Designing a Minibinder for A-type ATP Synthase Subunit F

The target is subunit F of the archaeal A-type ATP synthase, part of that rotary enzyme's central stalk. The binding site spans strands, a helix and nearby loops, and combines hydrophobic side chains with polar groups.

The target's sequence is: MELAVIGKSEFVTGFRLSGIKKIYEVADAAETESAVKEVLDDNNIGIIVMHNDDIGNLPEILMKNLNESVQPTVVALGGSGEGSTSLRDKIKQAVGVDLWK

Our helical minibinder starts as: PSFRVRELIRDGIVLIYRAENANDARALENAADRVAEELKKKGLTRFERIALFGLELFLRTLAIGLRKGDYVDIALRTAREAAENFKRILNN

The predicted pose of the binder on its target:
Amino acid sequence: MELAVIGKSEFVTGFRLSGIKKIYEVADAAETESAVKEVLDDNNIGIIVMHNDDIGNLPEILMKNLNESVQPTVVALGGSGEGSTSLRDKIKQAVGVDLWK
Amino acid sequence: PSFRVRELIRDGIVLIYRAENANDARALENAADRVAEELKKKGLTRFERIALFGLELFLRTLAIGLRKGDYVDIALRTAREAAENFKRILNN
Repeated sequence: MELAVIGKSEFVTGFRLSGIKKIYEVADAAETESAVKEVLDDNNIGIIVMHNDDIGNLPEILMKNLNESVQPTVVALGGSGEGSTSLRDKIKQAVGVDLWK
Repeated sequence: PSFRVRELIRDGIVLIYRAENANDARALENAADRVAEELKKKGLTRFERIALFGLELFLRTLAIGLRKGDYVDIALRTAREAAENFKRILNN
């Protein structure tokens, strides 16, 4: 069983630097949706890591499937409120752009 | 990397290796918060920003994973592998 990360370039870059091998780098909502569908069907993935903003932009049915999934279990980083705002701001600082516009 | 950046990475590595269960989640989040505060400062190189940002994200990921309790063995194994890679950053 492995941990996978789905996210925009700067979100996944730090995980890639740390040695995570199952990286799904996505550029837009369509690619994010495709990656989530693929990961939900992969029996080798036990944990999926995503930013809450990317989860929130998924179609409602897919978001429900992801949130209800036991395998993989979802680790959501950032969120509504201060946590989500702070993480988004840190990404903008690291790369000079807001990936969630 | 600067002395402060190295110190944060070293402290994060120690916490990652010592982590066992949900009771360690607060210490991991506190370390992530210290990294986040350093990321607010100007003067960090691009490499330092990417390294610290990766460390912050990984510390928070581990903390959340430990609190949820699902697949803790995967979370800990992955974290210890990541800590080894952070050690290589310190040694270069």

Every structure and every effect on binding here is a computed estimate, presumably reasonable but never measured. Each step alters the running best, which at first is the starting design.

We begin with E56R. Glu56, on the binder's third helix, forms a salt bridge with the target's Lys90. Would you call the substitution beneficial, detrimental or neutral? Highly detrimental, the prediction says. No reliable bound arrangement emerges, probably because an attraction between opposite charges becomes a repulsion.

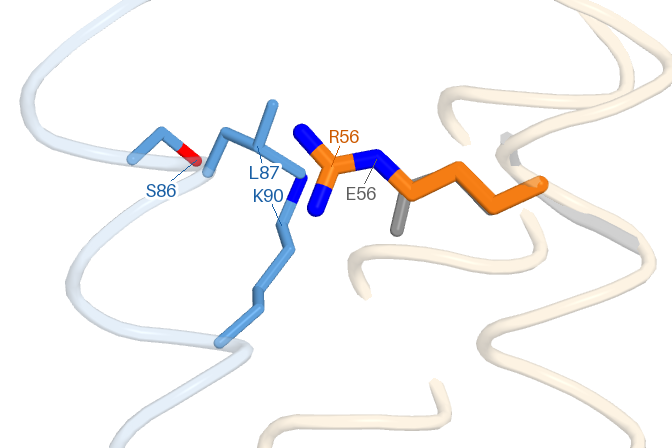
E56R is overlaid on the earlier pose, with the old side chain gray, the new one orange, and the target's Ser86, Leu87 and Lys90 blue. Throughout, dashed lines are the polar contacts of just the one model drawn; a bond that most other predictions lack is treated as absent in the text.

Now take I64V with E81H. Ile64 in helix 3 rests against the target's Val75, while Glu81 in helix 4 only grazes its Ser18. Would this pair give a firmer hold? No, the predicted hold is far weaker, and the binder cannot be placed with confidence. Valine may cover Val75 less well, but we cannot separate that from the histidine's effect.

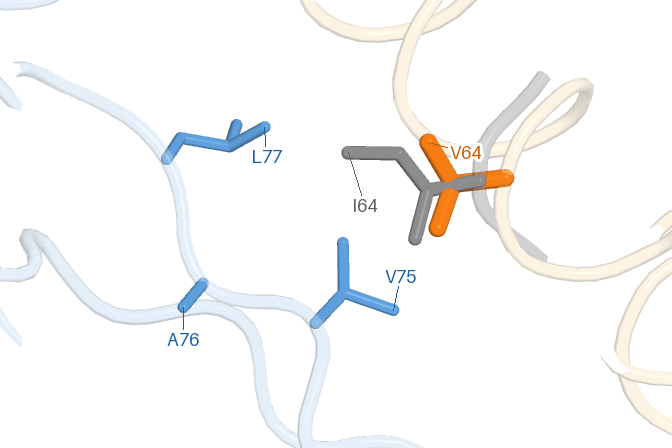
I64V is shown with the target's Val75, Ala76 and Leu77.

Arg77 in helix 4 makes a hydrogen bond to the backbone of the target's Met1. With R77A, is binding increased, decreased or unchanged? Predicted binding is greatly decreased, and the complex becomes uncertain. Alanine's side chain cannot make that bond, which may help anchor the helix.

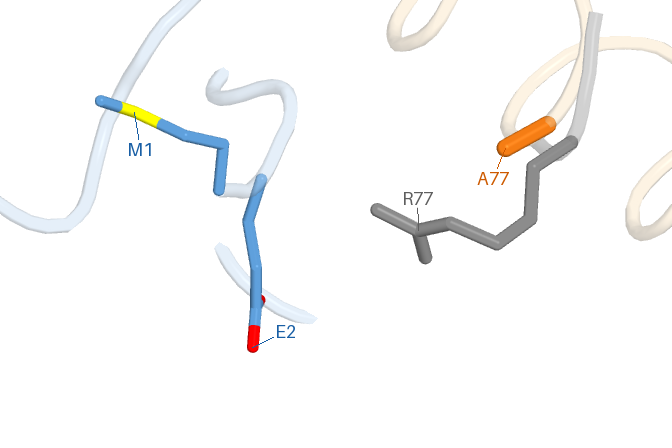
R77A is overlaid on the earlier pose beside the target's Met1 and Glu2.

Ala36 in helix 2 lies against the target's Lys90. Would A36E bind any differently from the running best? Yes, it is expected to bind much more weakly. An acid beside a lysine sounds attractive, yet no convincing complex forms. Perhaps the space suits only a small side chain.

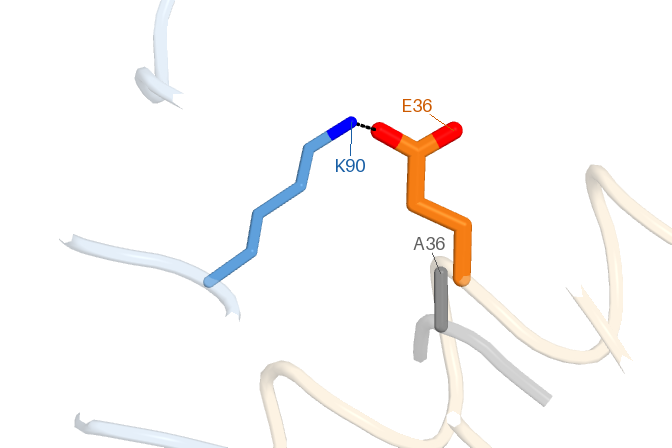
A36E appears next to the target's Lys90.

Near the end of helix 4, Ile89 touches the target's Leu17. Is I89N an improvement? No, it is a predicted setback, leaving the binder's placement in doubt. A polar amide is presumably a poorer partner for leucine than isoleucine is.

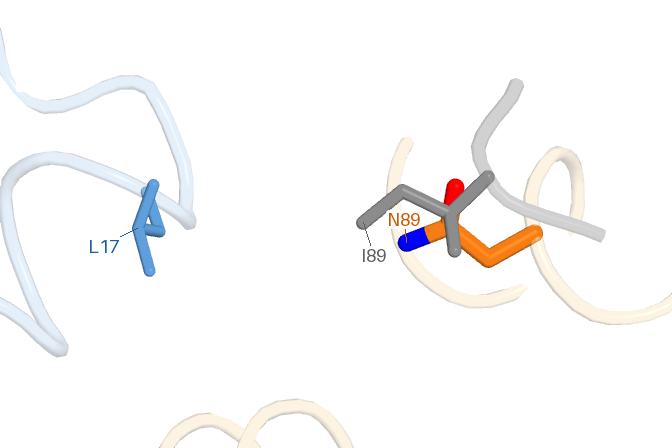
I89N is shown with the target's Leu17.

This step pairs A51M with T61I, both in helix 3. Ala51 brushes the target's Leu17, and Thr61 sits against its Val49 and Val75. What does the pair do to binding? It sharply weakens predicted binding, with no dependable complex to inspect. Both side chains grow, so crowding is plausible, though either could be responsible.

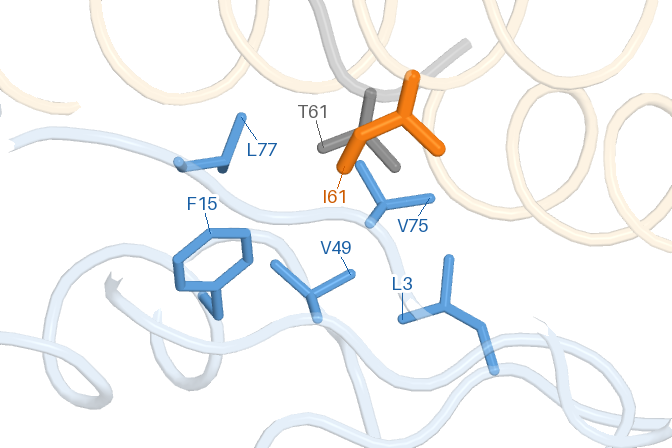
T61I is drawn among the target's Leu3, Phe15, Val49, Val75 and Leu77.

Leu28 in helix 2 has no lasting contact with the target. Is L28A helpful, harmful or neutral? It is computed to be very harmful, and the binder finds no clear position. Target contacts do not explain this, although the leucine might support the binder's own fold.

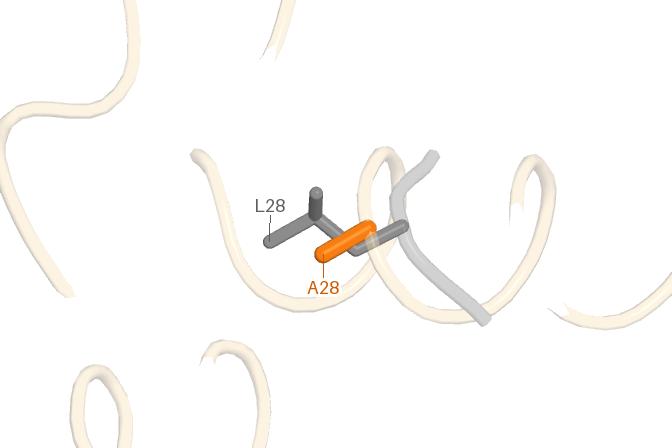
L28A is shown with no target residue near enough to draw.

Return to the binder's Glu56 and its salt bridge to the target's Lys90. Would E56D hold on more firmly? No, far less firmly by prediction, and with no trustworthy bound structure. Aspartate keeps the charge but is one carbon shorter. Taken with E56R, this suggests that both charge and reach matter.

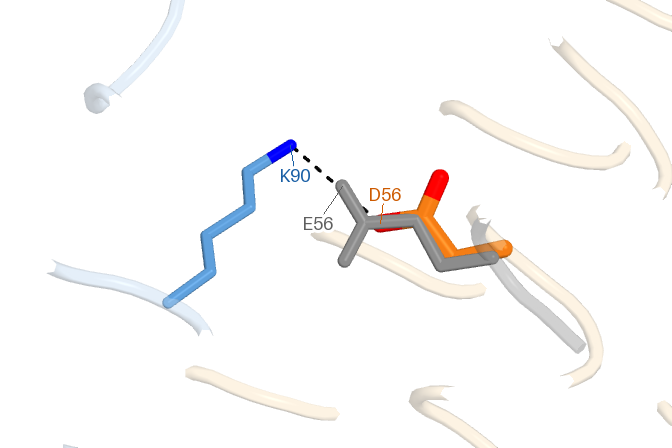
E56D appears beside the target's Lys90.

Asp70, in the loop between helices 3 and 4, leans on the target's Thr73. Does D70K raise binding, lower it or leave it alone? Predicted binding is about unchanged, so we keep the running best. The lysine only skims the target's Val70 and Thr73. The binder also loses the hydrogen bond from Tyr71 to the target's Gln71, and the contact from Ala82 to the target's Ser18. This position seems to tolerate either charge.

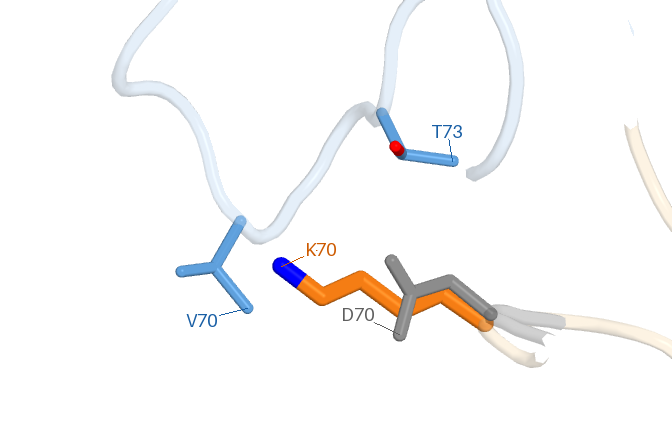
D70K is shown with the target's Val70 and Thr73.

Consider L57W with A82H. Leu57 in helix 3 nestles among the target's Phe11, Phe15, Leu77 and Leu87, and Ala82 in helix 4 meets its Ser18. Should we expect any difference in binding? Yes, we should expect it to be much weaker. The complex is no longer well defined. Either larger side chain could overfill a space that the smaller one fitted.

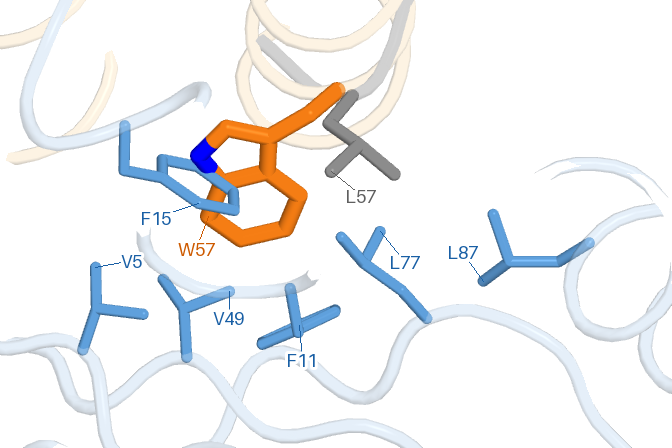
L57W is overlaid on the earlier pose among the target's Val5, Phe11, Phe15, Val49, Leu77 and Leu87.

In helix 4, E81R replaces a residue that just reaches the target's Ser18, and I89T replaces one resting on its Leu17. Do they together improve on the running best? No, they fall far behind in the prediction, with no credible docking. Losing hydrophobic contact at position 89 would agree with I89N, but the charge reversal may contribute too.

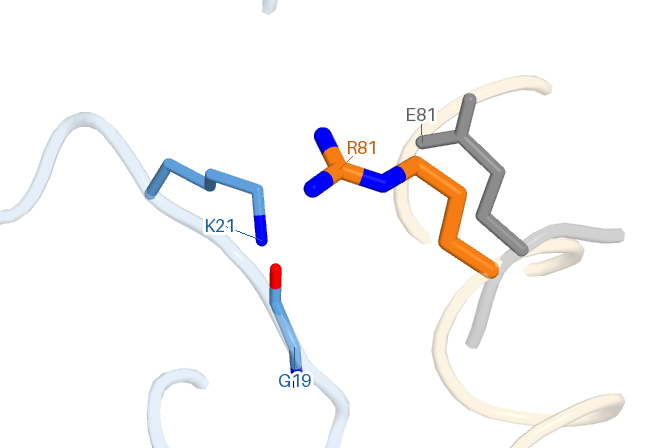
E81R is overlaid on the earlier pose near the target's Gly19 and Lys21.

Back at the binder's Ala36, against the target's Lys90, what does A36D do? It weakens predicted binding, though less severely than A36E, and the bound arrangement is again unsure. Neither acid suits this position, which suggests that a nearby lysine is no guarantee of a useful salt bridge.

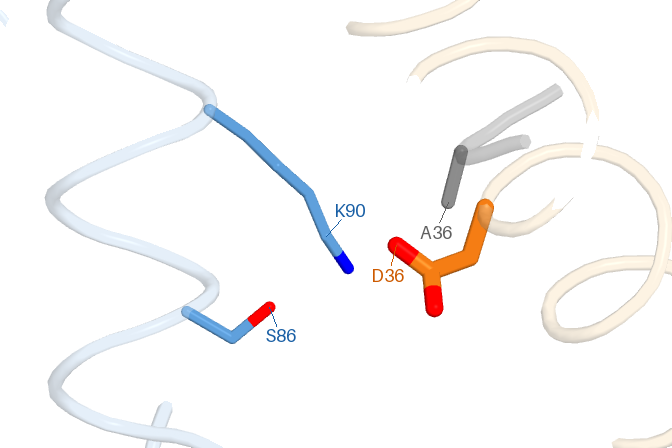
A36D is shown with the target's Ser86 and Lys90.

Gly65 in helix 3 makes only glancing contact with the target's Val75. Is G65V beneficial, detrimental or neutral? It is predicted to be strongly beneficial, and it becomes the running best. Val65 presses against the target's Ile47, and the binder's Tyr71 gains contact with the target's Thr73. Valine probably fills a hydrophobic gap that glycine leaves open, and it may also steady the helix.

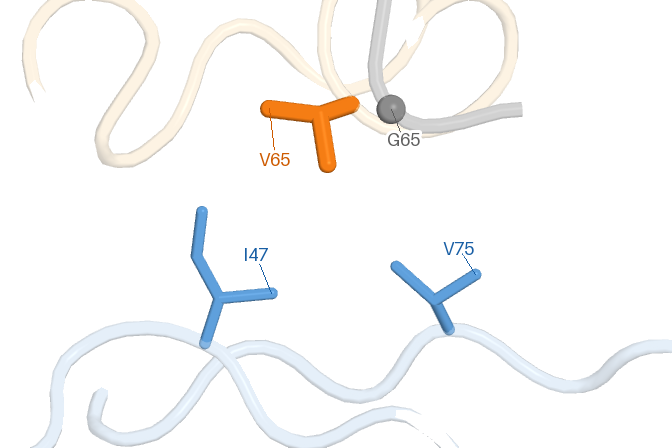
G65V appears with the target's Ile47 and Val75.

The binder's loop residue Tyr71 now touches the target's Met1, Gly46, Ile47, Gln71 and Thr73. Would Y71N give a firmer hold? Yes, the modelled hold is firmer, and we carry it forward. Asn71 stays against Ile47 and forms hydrogen bonds to Gln71, Thr73 and the backbone of Gly46. Elsewhere, the binder's Lys68 loses its hydrogen bond to Thr73, its Asp70 loses contact with that same residue, and its Arg49 leaves the target's Ala94. A small amide well matched to these polar groups apparently outweighs those losses.

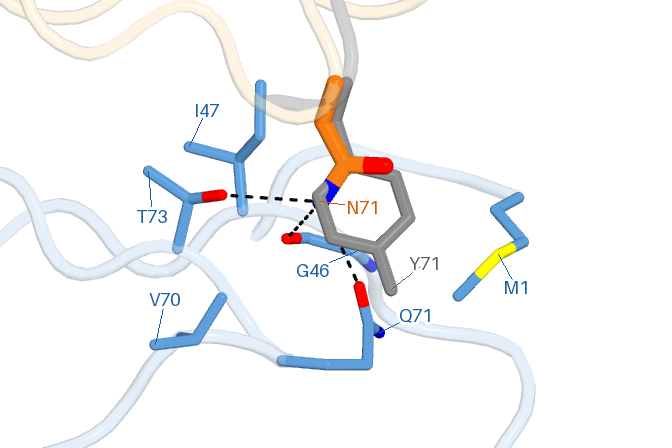
Y71N is drawn among the target's Met1, Gly46, Ile47, Val70, Gln71 and Thr73.

Next comes G54Y with R77I. Gly54 in helix 3 scarcely meets the target's Gly14, and the binder's Arg77 bonds to the backbone of the target's Met1. Does binding increase, decrease or stay put? Computed binding decreases greatly. Tyr54 lies against the target's Thr13 and Gly14 and bonds to the backbones of its Glu10 and Gly14, but Ile77 makes no stable contact. The binder's Lys68, Asn71 and Ile74 gain packing, while its Ile50 and Asn85 lose some. Losing the arginine is a plausible cause, given R77A, although the bulky tyrosine may share the blame.

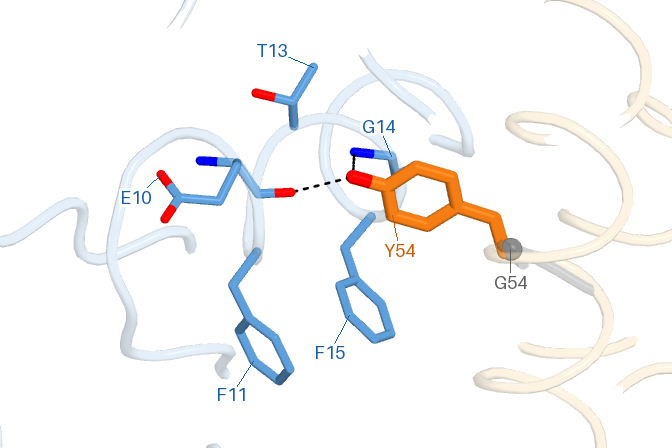
G54Y is shown with the old binder overlaid on the new pose, beside the target's Glu10, Phe11, Thr13, Gly14 and Phe15.

In helix 3, Phe58 contacts the target's Phe15, Ser18 and Ile20, and Lys68 bonds to the backbone of its Val74. Would F58R with K68H bind any differently? Yes, far more weakly by prediction, and without a reliable complex. Putting a charge on a largely hydrophobic patch is likely costly, but the histidine's part is unknown.

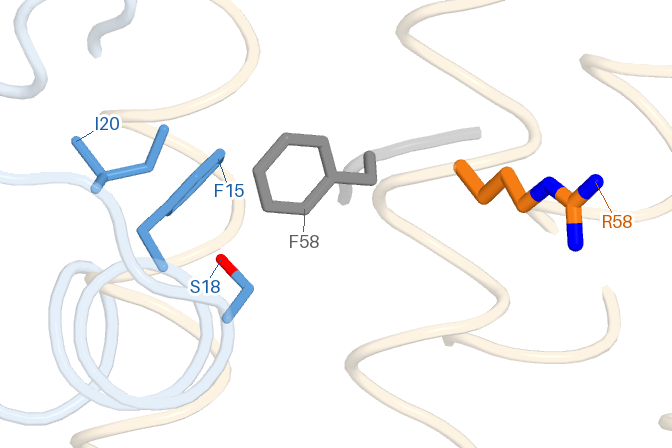
F58R is overlaid on the earlier pose near the target's Phe15, Ser18 and Ile20.

Take the same two binder residues, with the same contacts, and try F58I with K68I. Is this an improvement? Yes, it is a predicted improvement, and both substitutions are kept. Ile58 stays against the target's Phe15, while Ile68 trades the backbone bond for packing against its Thr73. The binder's Ile74, Thr78 and Ala82 gain contacts with the target's Leu3, Ile20 and Ser18, respectively. Compact hydrophobic side chains may let helix 4 settle closer, though neither substitution can take the credit alone.

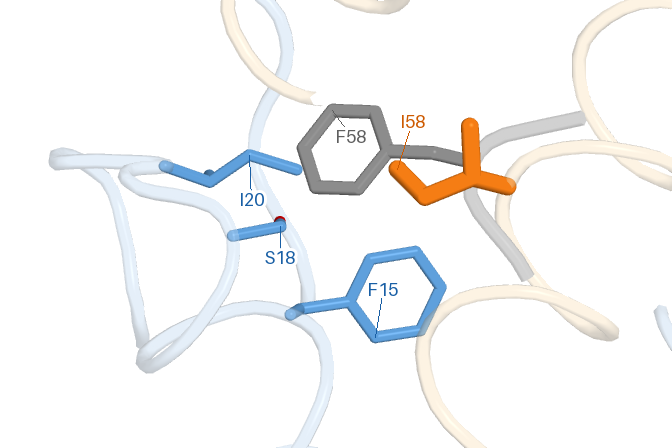
F58I is shown with the target's Phe15, Ser18 and Ile20.

The best design overall carries F58I, G65V, K68I and Y71N. It is predicted to bind far better than the start, with a confidently modelled interface.

Its sequence is: PSFRVRELIRDGIVLIYRAENANDARALENAADRVAEELKKKGLTRFERIALFGLELILRTLAIVLRIGDNVDIALRTAREAAENFKRILNN

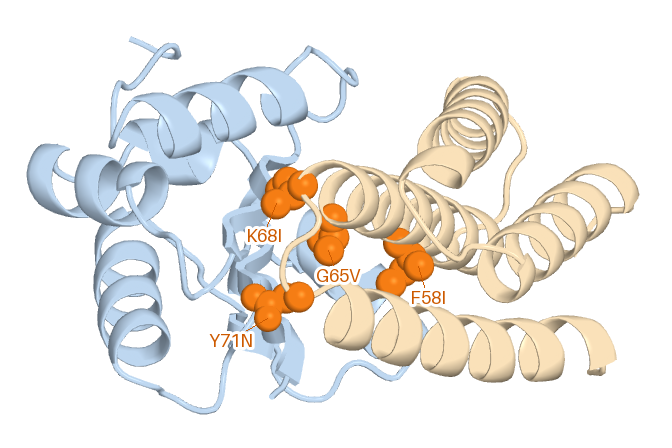
The whole final complex shows the target in pale blue and the binder in pale orange, with side chains that differ from the start as orange spheres.

So what does this target want from a binder? The predictions favor a largely hydrophobic face on helix 3, built around medium-sized side chains. Leu57 and Ile58 meet the patch around the target's Phe15, Thr61 and Ile64 cover its Val75, Val65 reaches its Ile47, and Ile68 rests on its Thr73. In the binder's loop, they favor a small hydrogen-bonding asparagine over tyrosine at position 71, while position 70 accepts either charge.

Along helix 4, the favored design keeps Ile74 and Thr78 against the target's first residues, Arg77 bonded to the backbone of its Met1, and Ala82, Asn85 and Phe86 around its Ser18. The binder's hydrophobic Phe47, Ile50 and Ile89 cover the target's Leu17.

The predictions also favor leaving the binder's Leu28 and Glu56 alone, although neither is among the final design's main contacts. They argue against acids at position 36, removing Arg77 and making position 89 polar. Less certainly, since the evidence comes from paired substitutions, they discourage a charge at 58 and extra bulk at 54, 57, 61 or 82.